The surface this binder covers is made mostly of helices, with short loops at its edges. Glutamates are scattered across it, among patches of nonpolar side chains. It belongs to a Fretibacterium protein annotated as a soluble lytic murein transglycosylase or related regulatory protein, and the binder is a nanobody. Every structure and binding effect described here is computed, not measured.

The target sequence is: MNWLLENAALLSLIVSTARGAQVPPEVALGIIKIESGGDRYAAKINPTYPYMMMQAKRPAGCSVDVERLFQKTAWGLMQVMGATARELGFDGWLSELVVPETNVRLGIEFLGRKMSQHLERDGIEGVVAAYNGGAPRRRPDGKFVNQTYVDRVMEAAKRFEAVVSKFETLETQPAAKVERKKKRGGQLEEAAPSEEAETRDPVEGA

The starting nanobody is: QVQLQESGGGLVQPGGSLRLSCAASGTTFWISRTGWYRQAPGKERELVASISLFGTTNYAESVEGRFTISRDNVKNTLYLQMNSLKPEDTAMYYCRDYFRQSWGQGTQVTVSS

In silico complex, binder last:
Amino acid sequence: MNWLLENAALLSLIVSTARGAQVPPEVALGIIKIESGGDRYAAKINPTYPYMMMQAKRPAGCSVDVERLFQKTAWGLMQVMGATARELGFDGWLSELVVPETNVRLGIEFLGRKMSQHLERDGIEGVVAAYNGGAPRRRPDGKFVNQTYVDRVMEAAKRFEAVVSKFETLETQPAAKVERKKKRGGQLEEAAPSEEAETRDPVEGA
Amino acid sequence: QVQLQESGGGLVQPGGSLRLSCAASGTTFWISRTGWYRQAPGKERELVASISLFGTTNYAESVEGRFTISRDNVKNTLYLQMNSLKPEDTAMYYCRDYFRQSWGQGTQVTVSS
């Protein structure tokens, strides 16, 4: 918690990226806390990860063996799988996922896809379950198979409420600005959300 | 496309009460921080009250204890109960989904003796 509060630039990046993608910043921060503890260099190999994107473009000079290993790695702040980054259209070196701006952008995009897929039926907790487990799979008692993960993320997200609420006052300014800067050479466009296939993970949520 | 429609404003005497409503279409309030803002003539728009996805409320100091924000997830409607109104509360009141930059037309609240 305190490490994010002591890094205002990173916190601002996460909150602004989440808002731009219409993702609750509190949940994104909760995921970061639980997935990496805020360590941008966190990396975890899943040697048996089956949902590879080996047909995706890779950088010149990136061998097949390196690409395979990197796709099986969960990278950085949001523990974005390299294969997931390829699914989202990232075509750089997957080791670039240690860069906070890149990691947060792709992780939040992935979370946003899980929201569009699962929010209406399974709520925000189902979205969090799907972020970790690919889909919001339930036990017979109605709990998610990865309920412990969901509970930890949601508890962390609630602790970030106060931090996120501070950005509310900053956004009231300045709607009454007299002059507006115009863009030459084209208009700024909203990036359309990419449609995607859901990820399917092993039943045990790893 | 999200559309927000405010209602419930009007003319009221000091000490009176009003209840503002904000109906949303095409979105779900309960997964987004939402709130009420106000703008008096010649002043900047300010946050009045907000409610988080967890139901946690936040109030401007000037309205705390007098105003209550709430929501109805079934009706997808945000409310602001305003009690003990003062002339200083006179403003155009706007609701906002926190992820959006656009503002609706608002609803005028006028507190005058």

Residues are numbered sequentially along each chain, without an antibody scheme. At the outset, the binder's CDR1 reaches target L119, E26 and E168, CDR2 lies against P24, E26 and the helix from M154 to E161, and CDR3 meets the stretch from R19 to P24. Each step changes the parent sequence, meaning the best design so far. Changed residues are always the binder's, and their partners are the target's.

## Step 1: S50R

S50, in CDR2, only grazes E168. With arginine there, predicted affinity holds level, and the parent stays. R50 hydrogen-bonds to S165, but the binder moves and its Y37 leaves T172, so gain and loss may cancel.

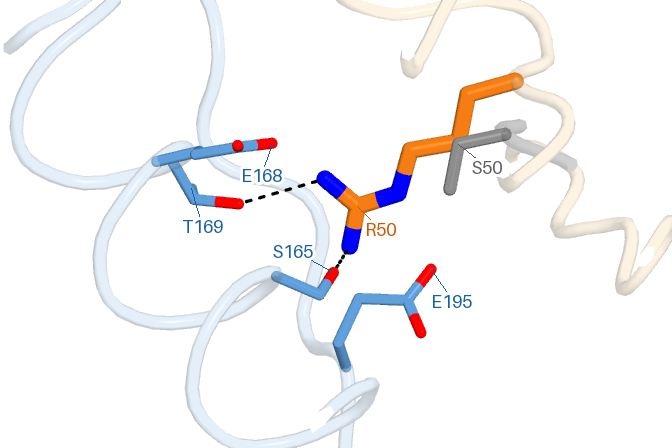
S50R near target S165, E168 and T169, with the old side chain gray, the new one orange and target residues blue. Dashes in these pictures mark polar contacts in a single prediction; the text counts only contacts that most of the models share.

## Step 2: Y98F

Y98, in CDR3, rests against R19 and E168. Removing its hydroxyl is expected to enhance affinity, and Y98F is carried forward. The binder resettles, and F98 adds V15, P25, V164 and F167, plus a backbone hydrogen bond to R19. Closer seating of an aromatic ring in this largely nonpolar patch probably helps.

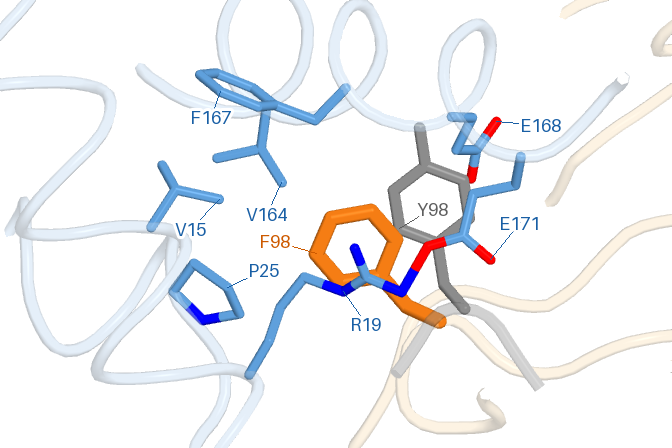
Y98F among target V15, R19, P25, V164, F167 and E168.

## Step 3: R33K

In the current parent, R33 of CDR1 leans on S165. The lysine variant ranks worse and is dropped. K33 forms a salt bridge with E168, but the binder's F98 loses both E168 and its hydrogen bond to R19. Positive charge alone seems insufficient, and arginine's reach and broad tip may matter.

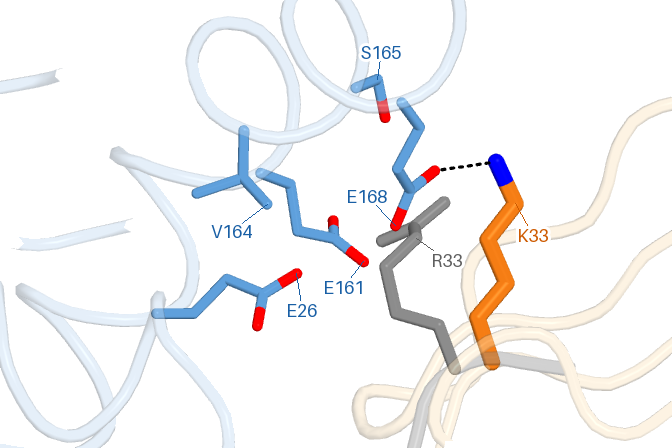
R33K with target E26, E161, S165 and E168.

## Step 4: S50W and F99E

S50 lies at the fringe of E168, while F99, in CDR3, covers R19, Q22 and V23. The modelled interaction gets much weaker, so neither change stays. W50 meets S165. E99 pairs with R19 but approaches the like-charged E26, and the binder's R33 ends up near R19. Repulsion or tryptophan's bulk could be responsible.

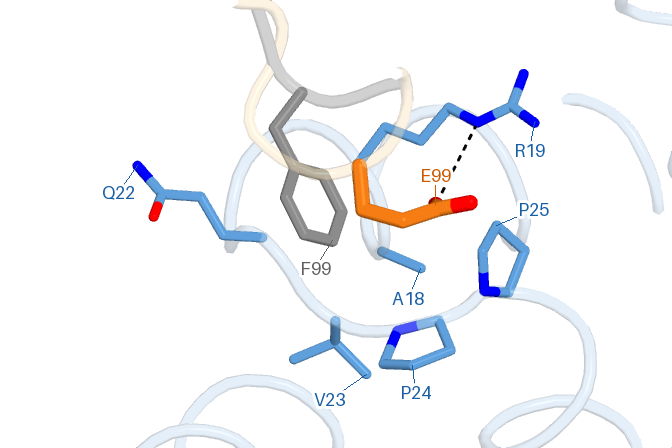
F99E beside target R19, Q22, V23, P24 and P25.

## Step 5: L53M

L53, in CDR2, sits against E26. Predicted affinity falls with methionine, and leucine stays. M53 only brushes P24, E26, V27 and I124, and new contacts with T172 elsewhere do not compensate. A branched side chain may fill this spot better than a flexible one.

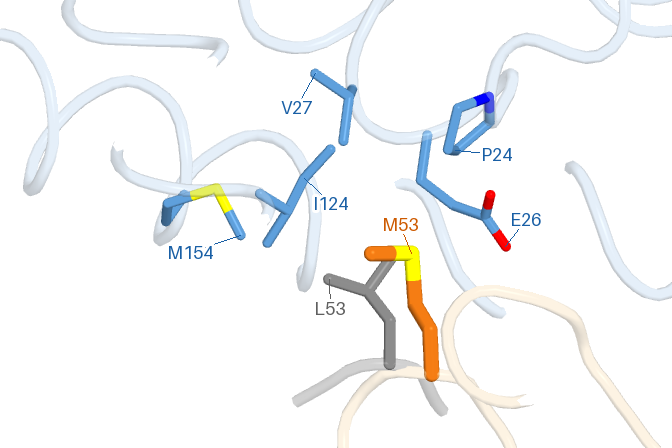
L53M near target P24, E26, V27 and I124.

## Step 6: R33Y and F54N

R33 touches S165, and F54, in CDR2, lies along M154, A157, K158 and E161. This pair ranks far worse and is discarded. The binder cannot be placed reliably, so there are no contacts to interpret. Losing either the charge or the nonpolar ring could be costly.

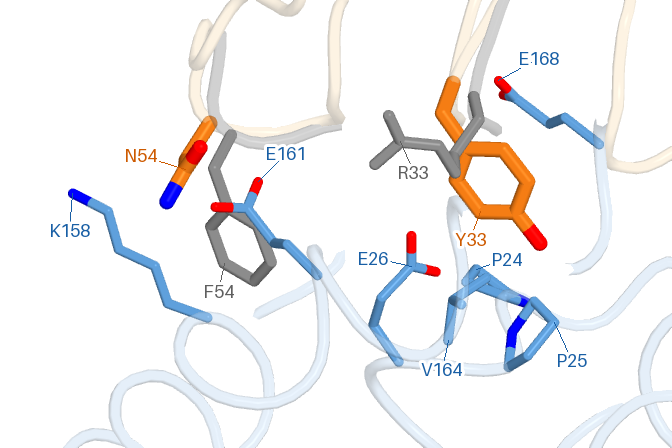
R33Y and F54N laid onto the earlier design's pose, with target E26, K158, E161 and E168.

## Step 7: L53Y and F54D

These neighbours touch E26 and the helix from M154 to E161, respectively. Changing both is expected to reduce affinity sharply, and the parent stands. Again no dependable arrangement emerges. Aspartate would bring negative charge near E26 and E161, although the larger Y53 might also interfere.

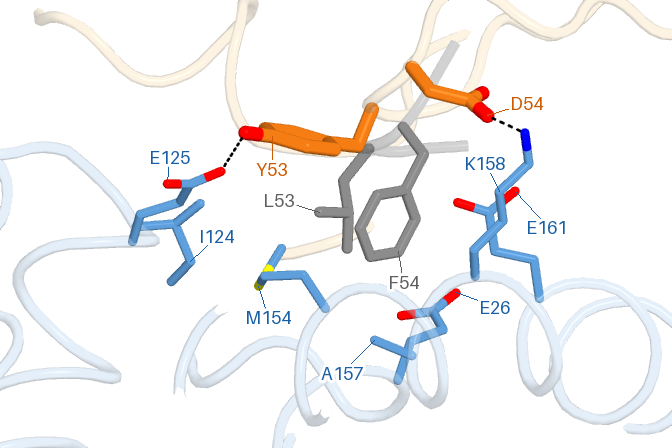
L53Y and F54D near target E26, M154, A157, K158 and E161.

## Step 8: F98W

F98 occupies the patch around V15, R19, P25, V164, F167 and E168. Tryptophan ranks about the same and is not adopted. W98 keeps the backbone bond to R19 and most partners, but gives up V15 and P25. The site appears to accept a larger ring without rewarding it.

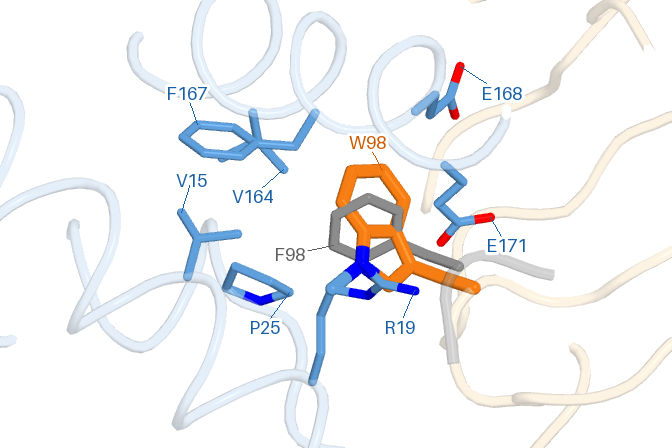
F98W among target V15, R19, P25, V164 and F167.

## Step 9: W30Y and F98Y

W30, in CDR1, contacts L119, and F98 sits in the same patch as before. Predicted affinity is essentially unchanged, as is the parent. Y30 makes only glancing contacts. Y98 loses V15 and V164 but retains the backbone bond to R19. Phenylalanine's advantage in step 2 may therefore depend on context, rather than on the hydroxyl alone.

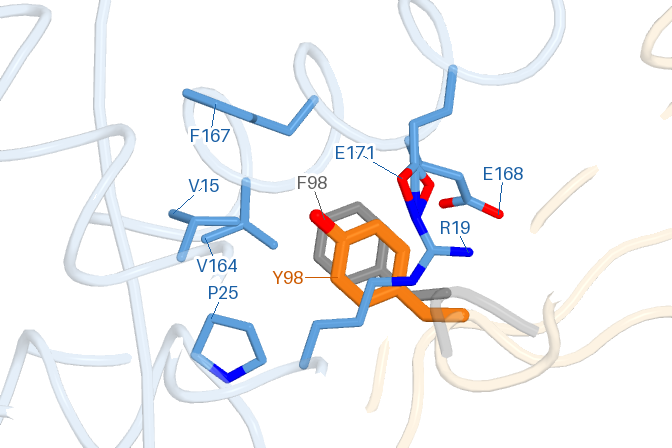
F98Y with target V15, R19, P25, V164 and F167.

## Step 10: F54Y and T56D

F54 lies on its helix, and T56, also in CDR2, hydrogen-bonds to E161. Predicted affinity falls steeply, and both changes are dropped. The complex is too uncertain to read. D56 would face a like charge at E161, and the hydroxyl of Y54 may fit poorly, but their effects cannot be separated.

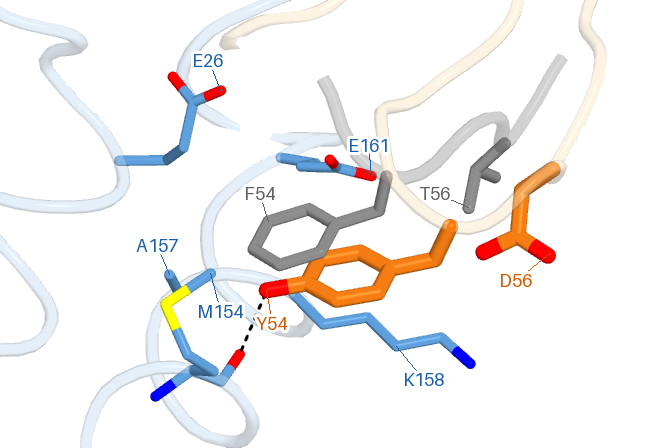
F54Y and T56D beside target M154, A157, K158 and E161.

## Step 11: R33Y

Now tyrosine alone replaces the arginine beside S165. It ranks far worse, so R33 remains. No trustworthy placement results, plausibly because a rigid, neutral ring suits these acidic surroundings poorly. This change could account for step 6 by itself, leaving the effect of F54N unknown.

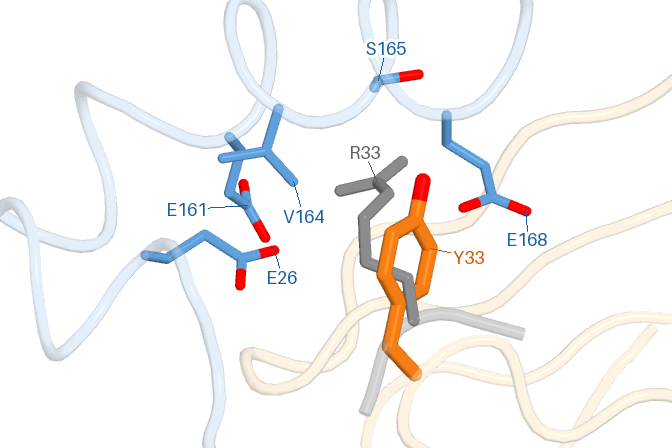
R33Y near target E26, E161, S165 and E168.

## Step 12: R100A

R100, in CDR3, now only skims R19 and E171. With alanine, the modelled interaction gets stronger, and R100A joins the parent. A100 makes no lasting contact. Elsewhere, I31 gains P24 and S50 hydrogen-bonds to E168, while F54 loses E161. The benefit seems indirect, perhaps from removing a loosely held positive charge near R19.

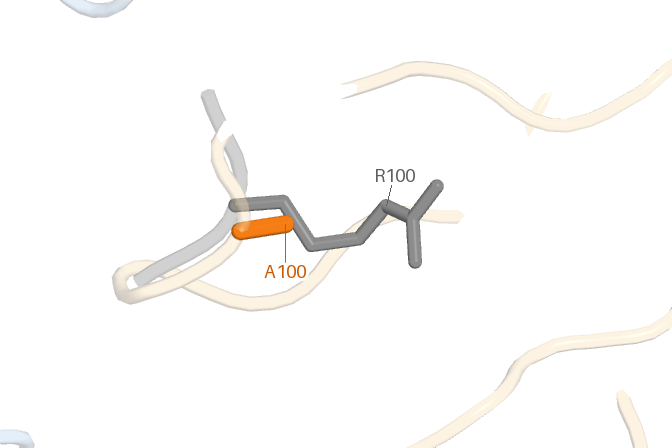
R100A, with no target residue close enough to be drawn.

## Step 13: W30R and R33K

In this parent, W30 touches G123, while R33 forms salt bridges with E26 and E168 and hydrogen-bonds to the backbone of E161. The double change ranks far worse and is rejected. R30 bonds to the backbone of L119. K33 keeps E168 and bonds to S165, but loses E26 and E161. As in step 3, lysine seems unable to stand in for arginine.

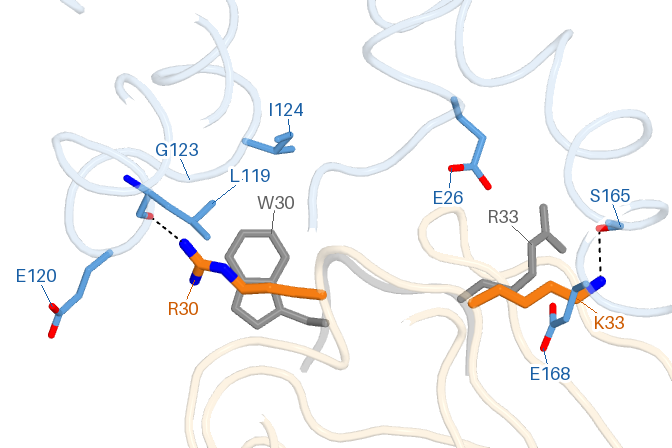
W30R and R33K with target E26, L119, G123, S165 and E168.

## Step 14: S50E

S50 now hydrogen-bonds to E168. Glutamate is expected to reduce affinity, and serine stays. E50 bonds to S165 instead, the binder's R96 loses its salt bridge with E171, and F98 loses F167 and E168. An added acid probably sits badly beside this acidic helix.

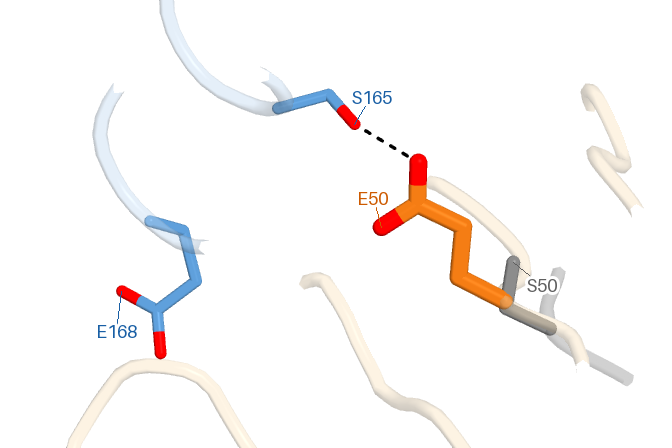
S50E beside target S165 and E168.

## Step 15: W30R

This time the tryptophan against G123 is changed alone. The modelled interaction is about as strong as before, and the parent is retained. R30 scarcely reaches G123. That tolerance points toward R33K, or the combination, as the cause of the loss in step 13.

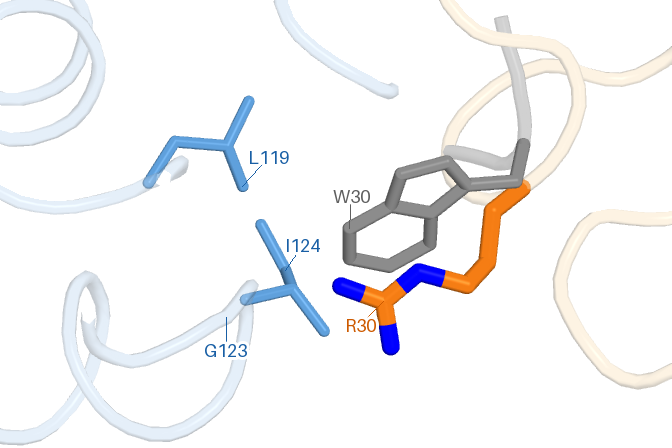
W30R near target L119, G123 and I124.

## Step 16: R33T and R96S

R33 bridges E26 and E168, and R96, in CDR3, pairs with E171. Predicted affinity falls, so both arginines stay. T33 makes only faint contact with E26, and S96 has no stable partner. The lost salt bridges are a likely cause, though each change's share is unknown.

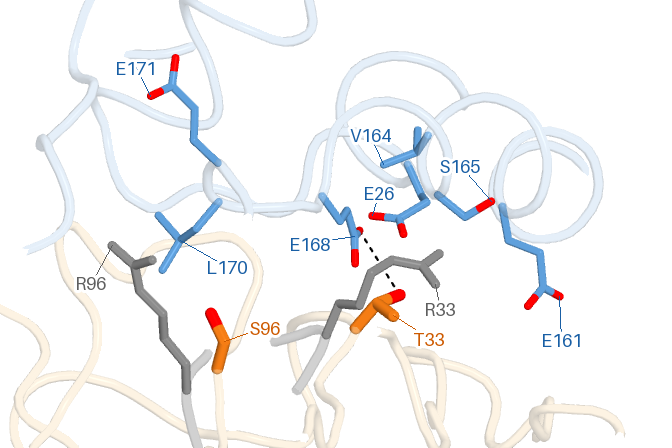
R33T and R96S with target E26, E161, E168 and E171.

## Step 17: T28P and F99L

T28, in CDR1, touches L119, and F99 covers R19, Q22, V23 and P24. The pair ranks better and becomes the parent. Both new residues keep the same partners. As the binder adjusts, L53 gains P24 and F54 gains E26 and E161, although some polar contacts disappear. Proline may stiffen its loop, or leucine may fit more comfortably, but neither can be credited alone.

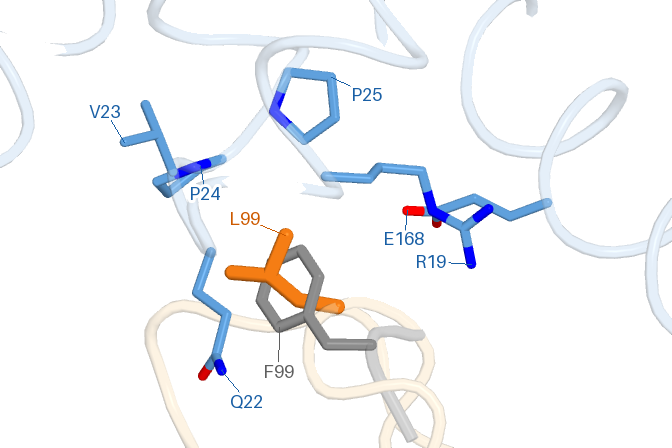
F99L against target R19, Q22, V23 and P24, with the old binder laid onto the new pose.

## Step 18: W30S and Q101G

W30 rests on G123, and Q101, in CDR3, on R19. Shrinking both leaves predicted affinity about the same, and the parent stands. Neither new residue holds on to the target, while the binder's I31 picks up P24 and I124. These peripheral contacts appear replaceable.

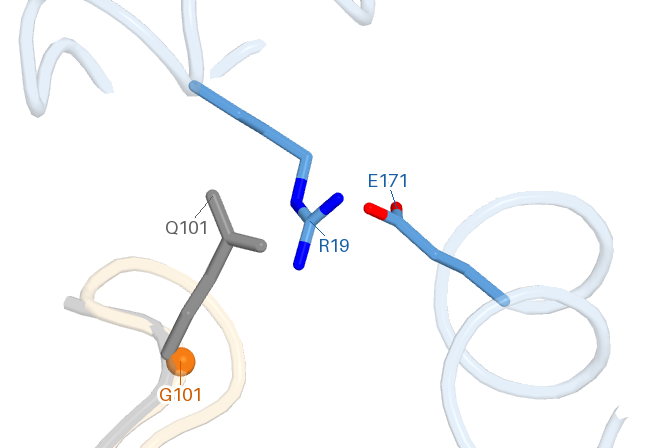
Q101G near target R19 and E171.

## What this target wants

The best design carries T28P, Y98F, F99L and R100A. It ranks far better than the start, and its interface is predicted with confidence.

Its sequence is: QVQLQESGGGLVQPGGSLRLSCAASGTPFWISRTGWYRQAPGKERELVASISLFGTTNYAESVEGRFTISRDNVKNTLYLQMNSLKPEDTAMYYCRDFLAQSWGQGTQVTVSS

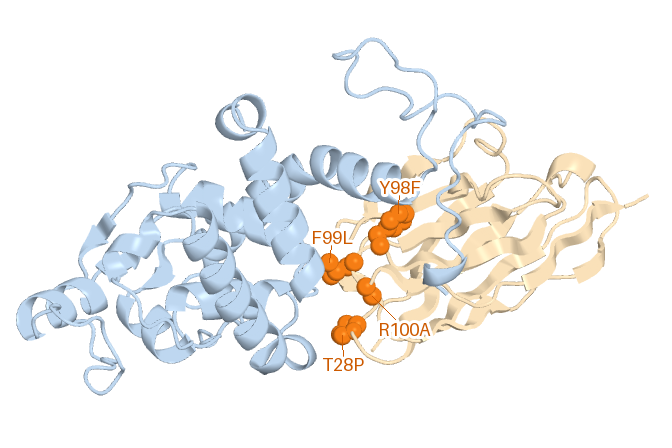
The whole final complex, with the target pale blue, the binder pale orange and side chains that differ from the start as orange spheres.

The predictions favor arginine at binder position 33, where it spans target E26 and E168; every variant replacing it ranks worse. They favor an aromatic ring at 98, with phenylalanine the one retained, and a backbone hydrogen bond from there to R19. In CDR2, they support leucine at 53, phenylalanine at 54 against the helix from M154 to E161, and threonine at 56 bonding to E161, although 54 and 56 are only ever changed in pairs.

Around this core, the predictions favor alanine over arginine at 100, and proline at 28 together with a nonpolar leucine at 99. Positions 30 and 101 look tolerant. The main thing to avoid is added negative charge near the target's glutamates: it lowers predicted affinity at 50, and it accompanies large predicted losses at 54, 56 and 99.